# Designing a nanobody against a Pseudomonas Rap1a domain

The starting design is a 116-residue nanobody (VHH) that sits against a helix of a Rap1a immunity protein domain-containing protein from Pseudomonas. All structures and binding effects here are computed, and experiments would be needed to confirm them.

Target sequence: MASAANYATCLLDKLPGVENQAATTAAVVMCEADYPGGMAKVPQGDSRGVFASYRSGSECTLEKSRDTRFVRAVQLISSACHRLYDQPQPPTRKPDLFDEFNIKP

Starting nanobody: EVQLVESGGGLVQAGGSLRLSCAASGSISSIDFMGWYRQAPGKQRVVVASIRSGRPPKYSNSVKGRFTISRDNAKNTVYLQMNSLKPEDTAVYYCWLIGLDYELYWGQGTQVTVSS

This is the structural model for those sequences.
């Protein structure tokens, strides 16, 4: 089943190719405004299926970040890709791999 | 250079209303996206409402039906009408806008305090 547009698909639409923090922040603000609730409203694995564009979050990340040199934008692309394309799994201990996107000032 | 000036915040009793304004001034020729965030003490900022050229306004679920965003293009001003206010609406409210070249501008914030 193809996914409906959501916060994660919005990030994957706007972030590839951005080169700096200002553009990255603007993309995030636009996506948060268009999809209130952000990533929490995106079901894990929402884009998986027979017609999926990618088989995994890792494949999605590789393809979507091909031309993106700004690390923070790549991290956000990866977060969106893994949310959309990795299969749901039972709860496990989770490293703090993506907490750095939410670092306090 | 673009400047955003917020006004209309204050202290209000639960169930009351406030109207926030945010006027954009300076050399911006086209505004694509305008909106409001809020941030309560110790919490992350969250989207409240937004308005984009050619599209209906969007609202977070927590404010839908109670808040209304609107814009006056002649004055480059965005408004947030806040009705049926609750103590959980207490926060600093920030306006923002994004121009056509993805330039993001922020206001300095206006405090809204809703007492029970």
């Amino acid at each position: 089943m193809a996914s409906a547009a959501n916060y994660a698909t919005c990030l994957l639409d706007k972030l590839p190719g951005v080169e700096n923090q200002a553009a990255t922040t603007a993309a995030v603000v636009m996506c948060e405004a268009d999809y209130p609730g952000g990533m929490a409203k995106v079901p894990q694995g929402d884009s998986r299926g027979v017609f999926a564009s990618y088989r995994s979050g890792s494949e999605c990340t590789l393809e979507k970040s091909r031309d993106t040199r700004f690390v923070r934008a790549v991290q956000l692309i990866s977060s969106a890709c893994h949310r959309l394309y990795d299969q749901p799994q039972p709860p496990t201990r989770k490293p703090d791999l993506f907490d750095e996107f939410n670092i306090k000032p | 250079e673009v400047q955003l000036v917020e006004s209309g915040g204050g202290l209000v009793q639960a169930g009351g209303s406030l109207r926030l304004s945010c006027a954009a001034s300076g050399s911006i020729s086209s505004i694509d996206f305008m909106g409001w965030y809020r941030q309560a003490p110790g919490k992350q900022r969250v989207v409240v409402a937004s308005i984009r050229s050619g599209r209906p306004p969007k609202y977070s679920n927590s404010v839908k039906g109670r808040f209304t965003i609107s814009r006056d293009n002649a004055k480059n001003t965005v408004y947030l009408q806040m009705n049926s206010l609750k103590p959980e609406d207490t926060a600093v409210y920030y306006c923002w806008l994004i121009g056509l070249d993805y330039e993001l501008y922020w206001g300095q914030g206006t405090q809204v305090t809703v007492s029970s």

Numbering runs sequentially along each chain rather than by an antibody scheme. The binder's CDR3 residues Trp96, Ile98, Tyr102 and Leu104 cover a largely nonpolar patch formed by target Thr25, Ala26, Val29, Met30 and Ala33. Its framework residues Tyr37, Val47 and Trp106 add contacts around target Val29 and Glu32. Phe33 in CDR1 and Ser50, Arg52 and Lys58 in CDR2 gather around target Ala33 and Asp34.

Each variant is compared with the parent sequence, the best design so far. All mutations are in the binder.

## 1. Phe33→Tyr/Ser50→Asn/Ile98→Leu/Tyr102→Val

Binder Phe33 touches target Met30, Ala33 and Asp34, and Ser50 hydrogen-bonds to the target's Ala33 backbone. Ile98 and Tyr102 meet target Met30, with Ile98 also reaching Val29. Introducing these mutations greatly raises predicted affinity, and the variant becomes the parent sequence.

Tyr33 keeps the ring contacts and adds a hydrogen bond to target Asp34, while Asn50 preserves the backbone bond. Leu98 loses target Val29, Val102 only grazes the helix, and Leu104 loses target Ala26. The new hydrogen bond plausibly outweighs the lost packing, though no mutation is isolated here.

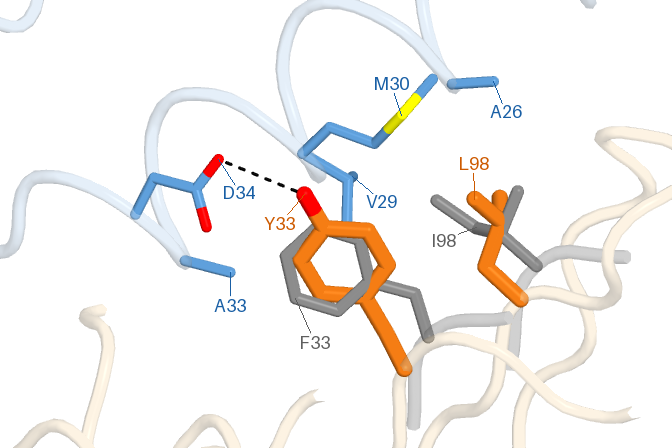
Phe33→Tyr and Ile98→Leu near target Val29, Met30 and Asp34, with old side chains gray, new ones orange and target residues blue. Throughout, dashed lines are the polar contacts of just the one model drawn; a bond that most other predictions lack is treated as absent in the text.

## 2. Asn50→Arg/Lys58→Arg/Tyr59→Leu/Leu98→Phe

Binder Asn50 and Lys58 bond to the target backbone at Ala33 and Asp34, Tyr59 brushes target Pro36, and Leu98 meets target Met30. Scoring these mutations suggests much poorer binding. The model cannot place the variant reliably, perhaps because the larger side chains crowd the helix.

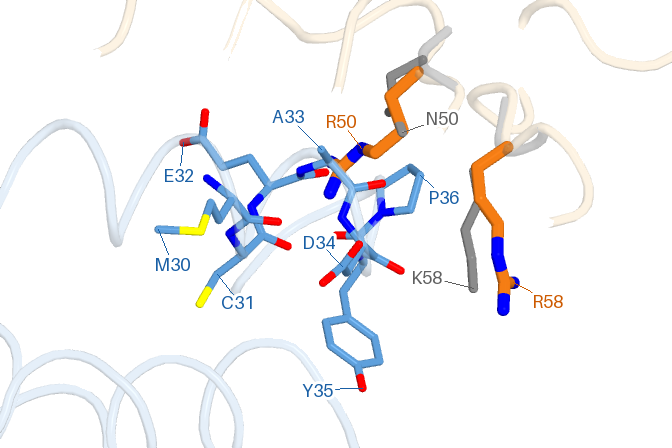
Asn50→Arg and Lys58→Arg overlaid on the parent's pose, near target Ala33, Asp34 and Pro36.

## 3. Asn50→Met/Lys58→Asn/Trp96→Phe/Leu104→Val

Binder Asn50 and Lys58 hold the target backbone, while Trp96 and Leu104 rest against target Val29. This variant is dropped, as it is predicted to bind far worse. No dependable binding arrangement emerges. Lost hydrogen bonds and reduced nonpolar coverage could both contribute.

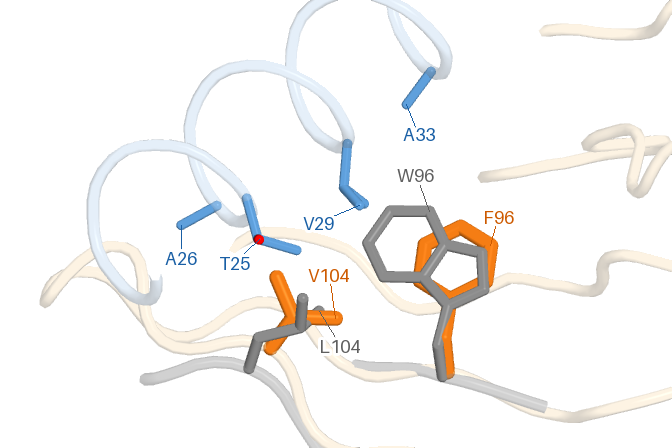
Leu104→Val and Trp96→Phe overlaid on the parent's pose, near target Ala26, Val29 and Ala33.

## 4. Asn50→Trp/Leu104→Val

Binder Asn50 contacts target Ala33, and Leu104 contacts target Val29. Introducing the pair sharply lowers predicted affinity and leaves the binder's placement uncertain. Tryptophan may be too bulky at position 50, or valine too short at 104.

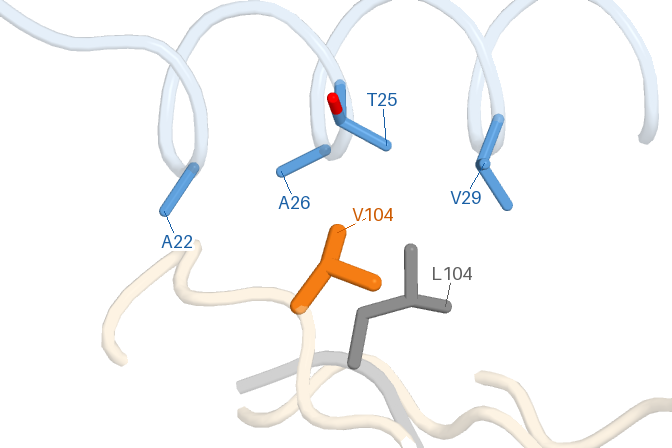
Leu104→Val beside target Thr25, Ala26 and Val29.

## 5. Leu100→Pro

Leu100 lies in the binder's CDR3 and makes no lasting target contact. Scoring Leu100→Pro suggests better binding, and the mutation joins the parent sequence. Proline makes no lasting contact either, so contacts do not explain the gain. Its restricted backbone may steady the loop.

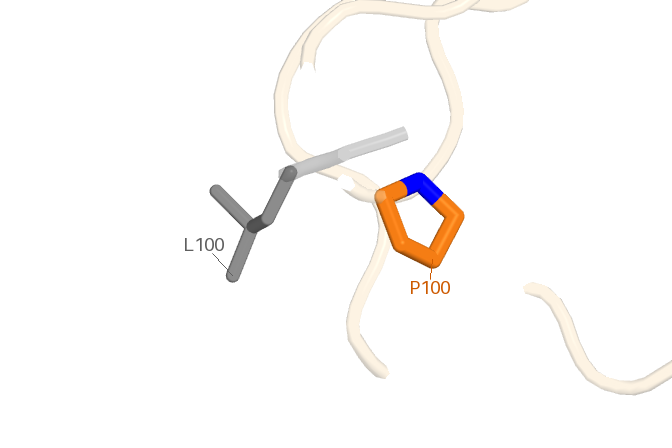
Leu100→Pro, with no target residue near enough to draw.

## 6. Asn50→Leu

In the current parent, binder Asn50 rests against target Ala33. The Asn50→Leu variant is set aside, with far weaker binding predicted and no trustworthy model of the complex. Leucine is close to asparagine in size, which suggests that polarity or shape matters beside the target backbone.

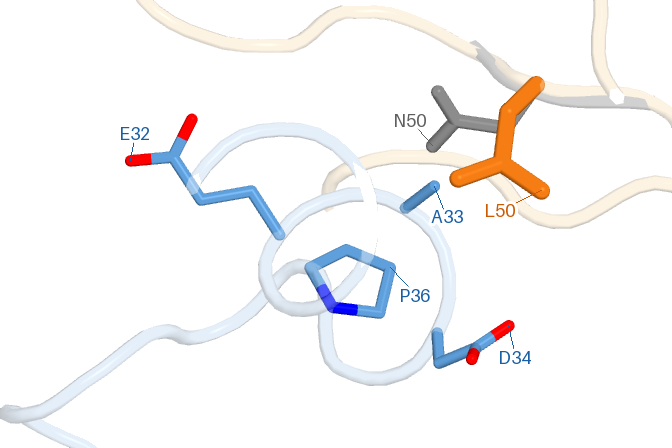
Asn50→Leu overlaid on the parent's pose, near target Glu32, Ala33 and Asp34.

## 7. Tyr33→Trp/Asn50→Phe/Leu98→Val/Val102→Ile

Binder Tyr33 bonds to target Asp34, Asn50 touches target Ala33, and Leu98 meets target Met30, which Val102 only skims. Introducing these mutations greatly lowers computed affinity. The new contacts cannot be assigned, but larger rings at positions 33 and 50 may not fit together around target Ala33.

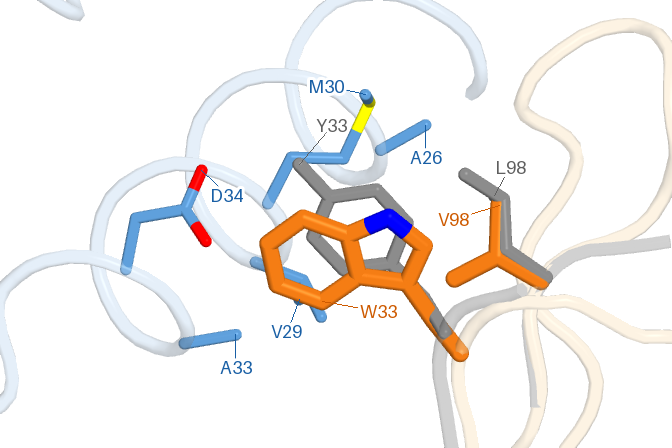
Tyr33→Trp and Leu98→Val overlaid on the parent's pose, near target Met30, Ala33 and Asp34.

## 8. Trp96→Met

Binder Trp96 spans target Val29 and Ala33, one helical turn apart. Scoring Trp96→Met suggests much poorer binding. The variant finds no clear position on the target, probably because flexible methionine cannot replace the broad, rigid indole surface.

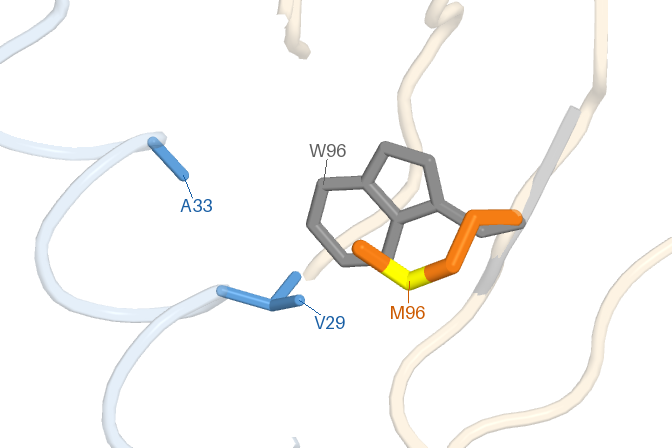
Trp96→Met overlaid on the parent's pose, near target Val29 and Ala33.

## 9. Tyr33→Glu/Asn50→Gln/Arg52→Tyr/Tyr59→Gly

Target Asp34 takes a hydrogen bond from binder Tyr33 and a salt bridge from Arg52. Binder Asn50 touches target Ala33, and Tyr59 grazes target Pro36. This variant is discarded, with far worse binding expected. Its geometry is unresolved, but removing a positive charge and adding a negative one near target Asp34 is likely unfavorable.

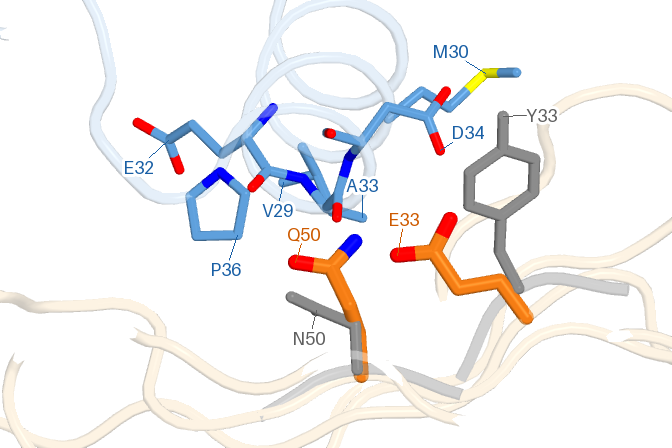
Tyr33→Glu and Asn50→Gln overlaid on the parent's pose, near target Met30, Ala33 and Asp34.

## 10. Tyr33→Lys/Asn50→Ser/Arg52→Gln/Leu98→Ile

Binder Tyr33 and Arg52 engage target Asp34, while Asn50 and Leu98 touch target Ala33 and Met30, respectively. Introducing the set lowers predicted affinity steeply, and no reliable complex results. Ser50 and Ile98 both fit in the starting design, so suspicion falls more on losing the aromatic ring and the salt bridge.

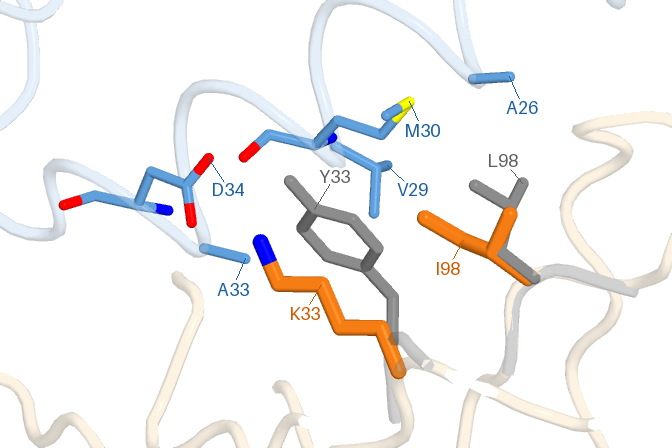
Tyr33→Lys and Leu98→Ile overlaid on the parent's pose, near target Val29, Met30 and Asp34.

## 11. Leu104→Gln

Binder Leu104 lies against target Val29. Scoring Leu104→Gln suggests far weaker binding, with no settled docking position. A polar amide probably makes a poor partner for this nonpolar patch, where it would shed water without good replacement hydrogen bonds.

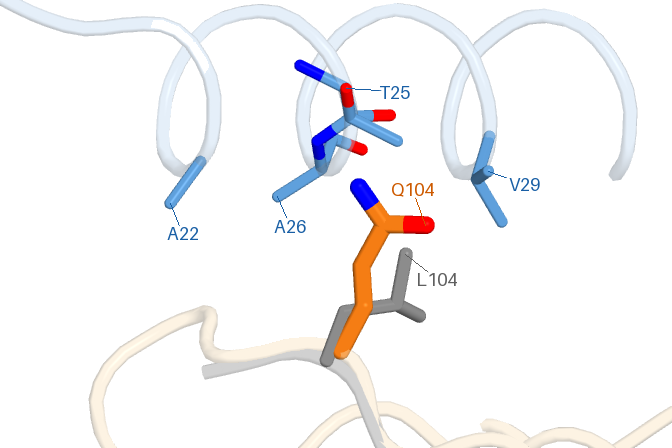
Leu104→Gln overlaid on the parent's pose, near target Thr25, Ala26 and Val29.

## 12. Tyr59→Thr

Binder Tyr59 makes only glancing contact with target Pro36. The Tyr59→Thr variant is dropped, as its predicted binding is much worse and its placement unclear. So light a contact does not explain the loss. The tyrosine may instead support the nanobody's own structure around CDR2.

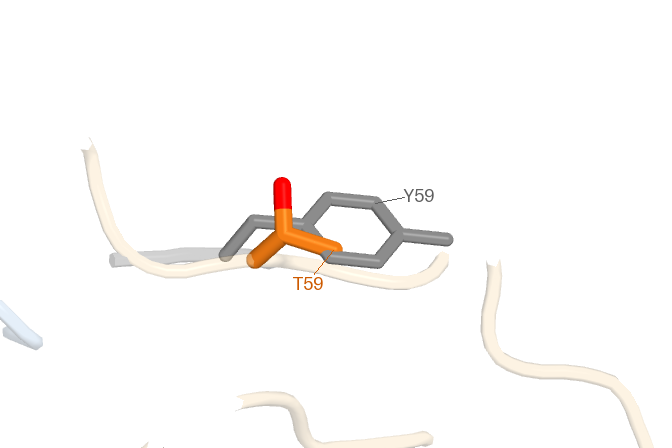
Tyr59→Thr overlaid on the parent's pose, with no target residue near enough to draw.

## 13. Leu98→Ile/Gly99→Thr

Binder Leu98 touches target Met30, while Gly99 has no persistent target contact. Introducing the pair raises predicted affinity, and both mutations pass into the parent sequence.

Ile98, the starting residue restored, contacts target Val29 instead of Met30, and Thr99 makes no lasting contact. Binder Val102 now settles against target Met30, and Leu104 regains target Ala26. The two β-branched residues may shape CDR3 to fit the helix more closely, though their effects cannot be separated.

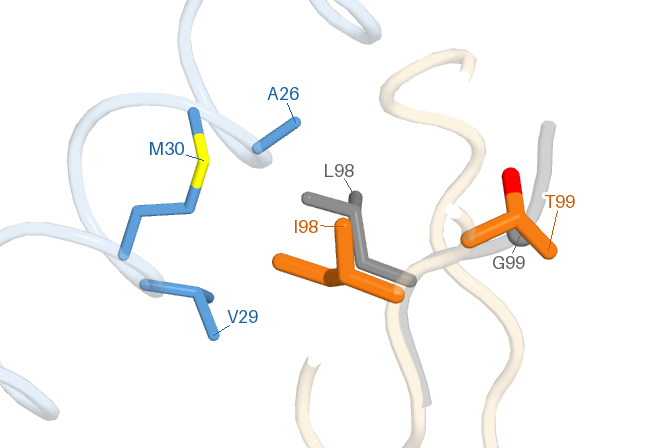
Leu98→Ile and Gly99→Thr near target Ala26, Val29 and Met30.

## 14. Arg55→Thr

Arg55 sits in the binder's CDR2 without a stable target contact. Scoring Arg55→Thr suggests essentially unchanged binding, so the parent keeps arginine. Threonine also stays unengaged, consistent with a position that contributes little in this parent.

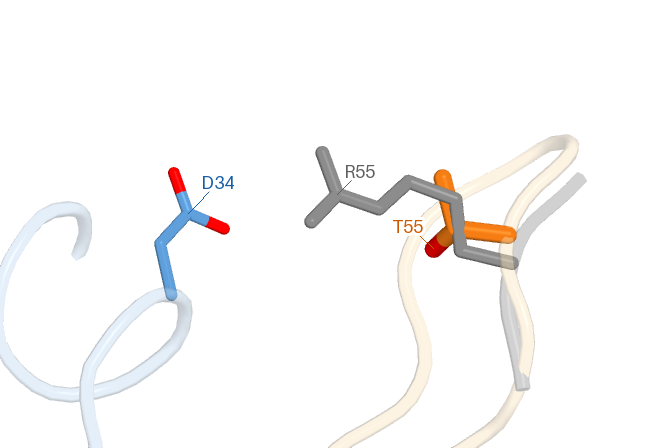
Arg55→Thr shown with target Asp34.

## 15. Ile31→Asn/Arg52→Lys/Ile98→Val/Thr99→Lys

Binder Arg52 forms a salt bridge with target Asp34 and Ile98 touches target Val29, while Ile31 and Thr99 make no regular contact. This variant is rejected, being predicted to bind far worse.

Lys52 loses the salt bridge, and binder Arg55 pairs with target Asp34 instead. Val98 touches target Val29 and Met30, Lys99 brushes that methionine, and Val102 shifts from it to target Ala26 and Ala27. The substitute bridge and rearranged packing may be poorer than those they replace.

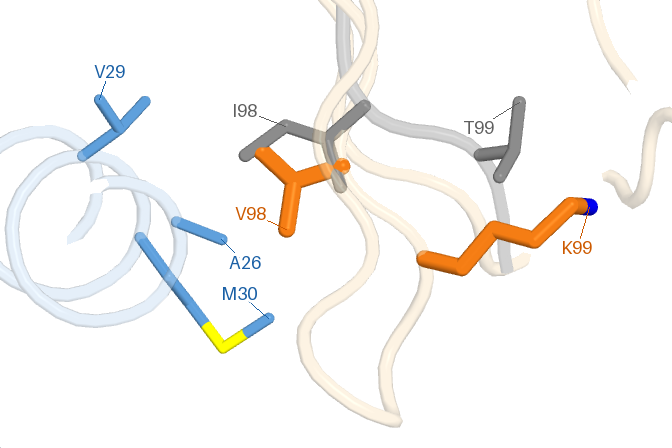
Ile98→Val and Thr99→Lys near target Ala26, Val29 and Met30.

## 16. Tyr33→Arg

Binder Tyr33 lies across target Met30, Ala33 and Asp34, hydrogen-bonding to the last. Introducing Tyr33→Arg greatly lowers modelled affinity and gives no convincing interface. Arginine could in principle pair with the aspartate, but charge apparently cannot stand in for the ring's fit.

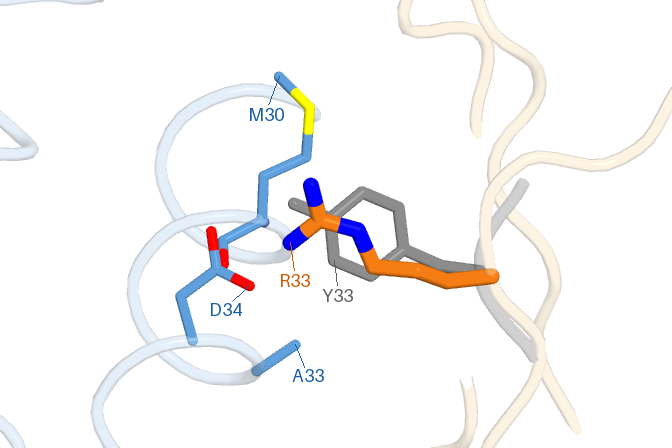
Tyr33→Arg overlaid on the parent's pose, near target Met30, Ala33 and Asp34.

## 17. Tyr33→Phe/Val102→Gly

Binder Tyr33 bonds to target Asp34, and both it and Val102 touch target Met30. Scoring the pair suggests much poorer binding.

Phe33 retains target Met30 and Ala33 but loses Asp34, while Gly102 gives up target Met30 and only skims Ala26. This fits a role for the tyrosine hydroxyl, although lost packing or added flexibility at position 102 could also be responsible.

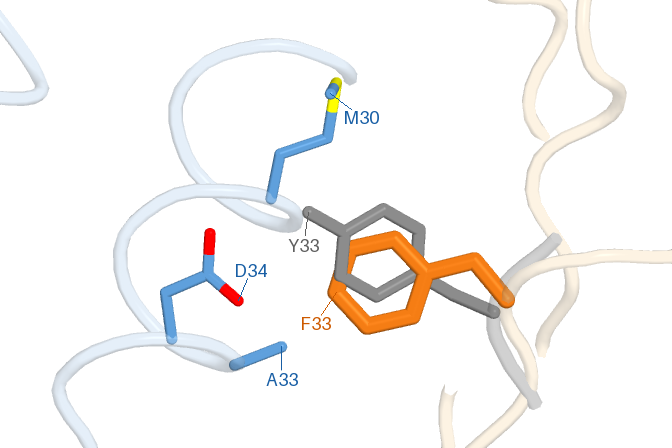
Tyr33→Phe beside target Met30, Ala33 and Asp34.

## 18. Tyr33→Asn/Asn50→Asp/Tyr59→Gly/Ile98→Leu

Binder Tyr33 and Asn50 bond to target Asp34 and the Ala33 backbone, Tyr59 brushes target Pro36, and Ile98 meets target Val29. This variant is dropped, with far weaker binding predicted and no well-defined complex. Possible causes include losing both tyrosine rings and placing an acid near target Glu32 and Asp34.

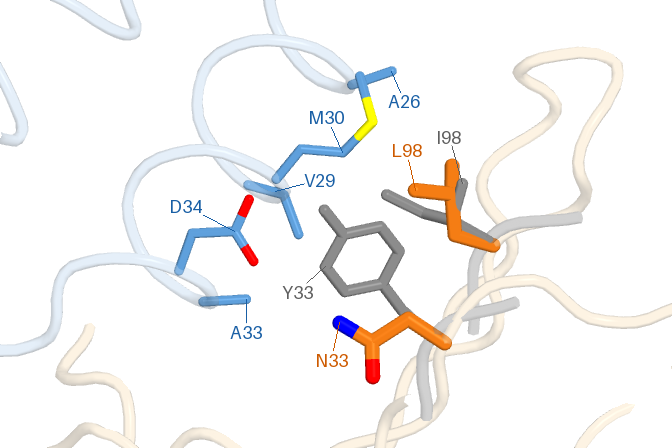
Tyr33→Asn and Ile98→Leu overlaid on the parent's pose, near target Val29, Met30 and Asp34.

## The best design

Variant 13 is the best overall, differing from the start by Phe33→Tyr/Ser50→Asn/Gly99→Thr/Leu100→Pro/Tyr102→Val. It is predicted to bind far better than the starting design, and its interface is modelled with moderate confidence.

Final sequence: EVQLVESGGGLVQAGGSLRLSCAASGSISSIDYMGWYRQAPGKQRVVVANIRSGRPPKYSNSVKGRFTISRDNAKNTVYLQMNSLKPEDTAVYYCWLITPDVELYWGQGTQVTVSS

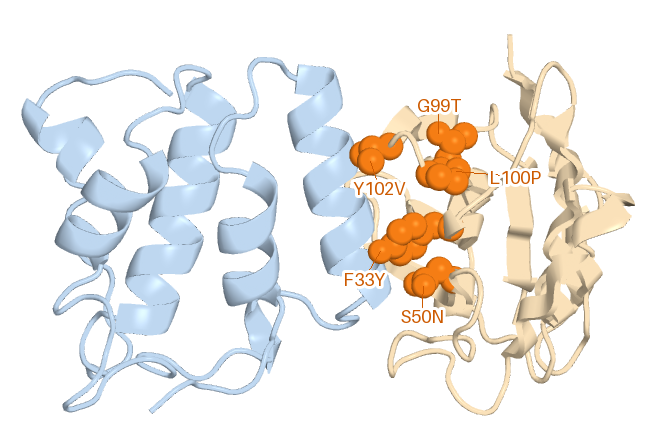
The final complex, with the target pale blue, the binder pale orange and side chains that differ from the start as orange spheres.

## What this target wants from a binder

The predictions favor nonpolar cover for the target helix around Val29 and Met30. On the binder, that means a broad aromatic at Trp96 and aliphatic side chains at Ile98, Val102 and Leu104. Framework Tyr37, Val47 and Trp106 extend the interface, with Tyr37 hydrogen-bonding to target Glu32, but no variant tests them.

Around target Ala33 and Asp34, the predictions favor specific polar partners. Binder Tyr33 supplies a ring and a hydroxyl, Arg52 a salt bridge, and Lys58 and the small, neutral Asn50 hydrogen bonds to the backbone. Residues with little direct contact also appear to matter: Tyr59 and Pro100 are each favored, as is Thr99 together with Ile98.

The clearest changes to avoid, each predicted to be very costly alone, are arginine at binder position 33, leucine at 50, threonine at 59, methionine at 96 and glutamine at 104. Combined mutations also argue, less directly, against bulk or charge at position 50, other replacements for Tyr33, and giving up Arg52.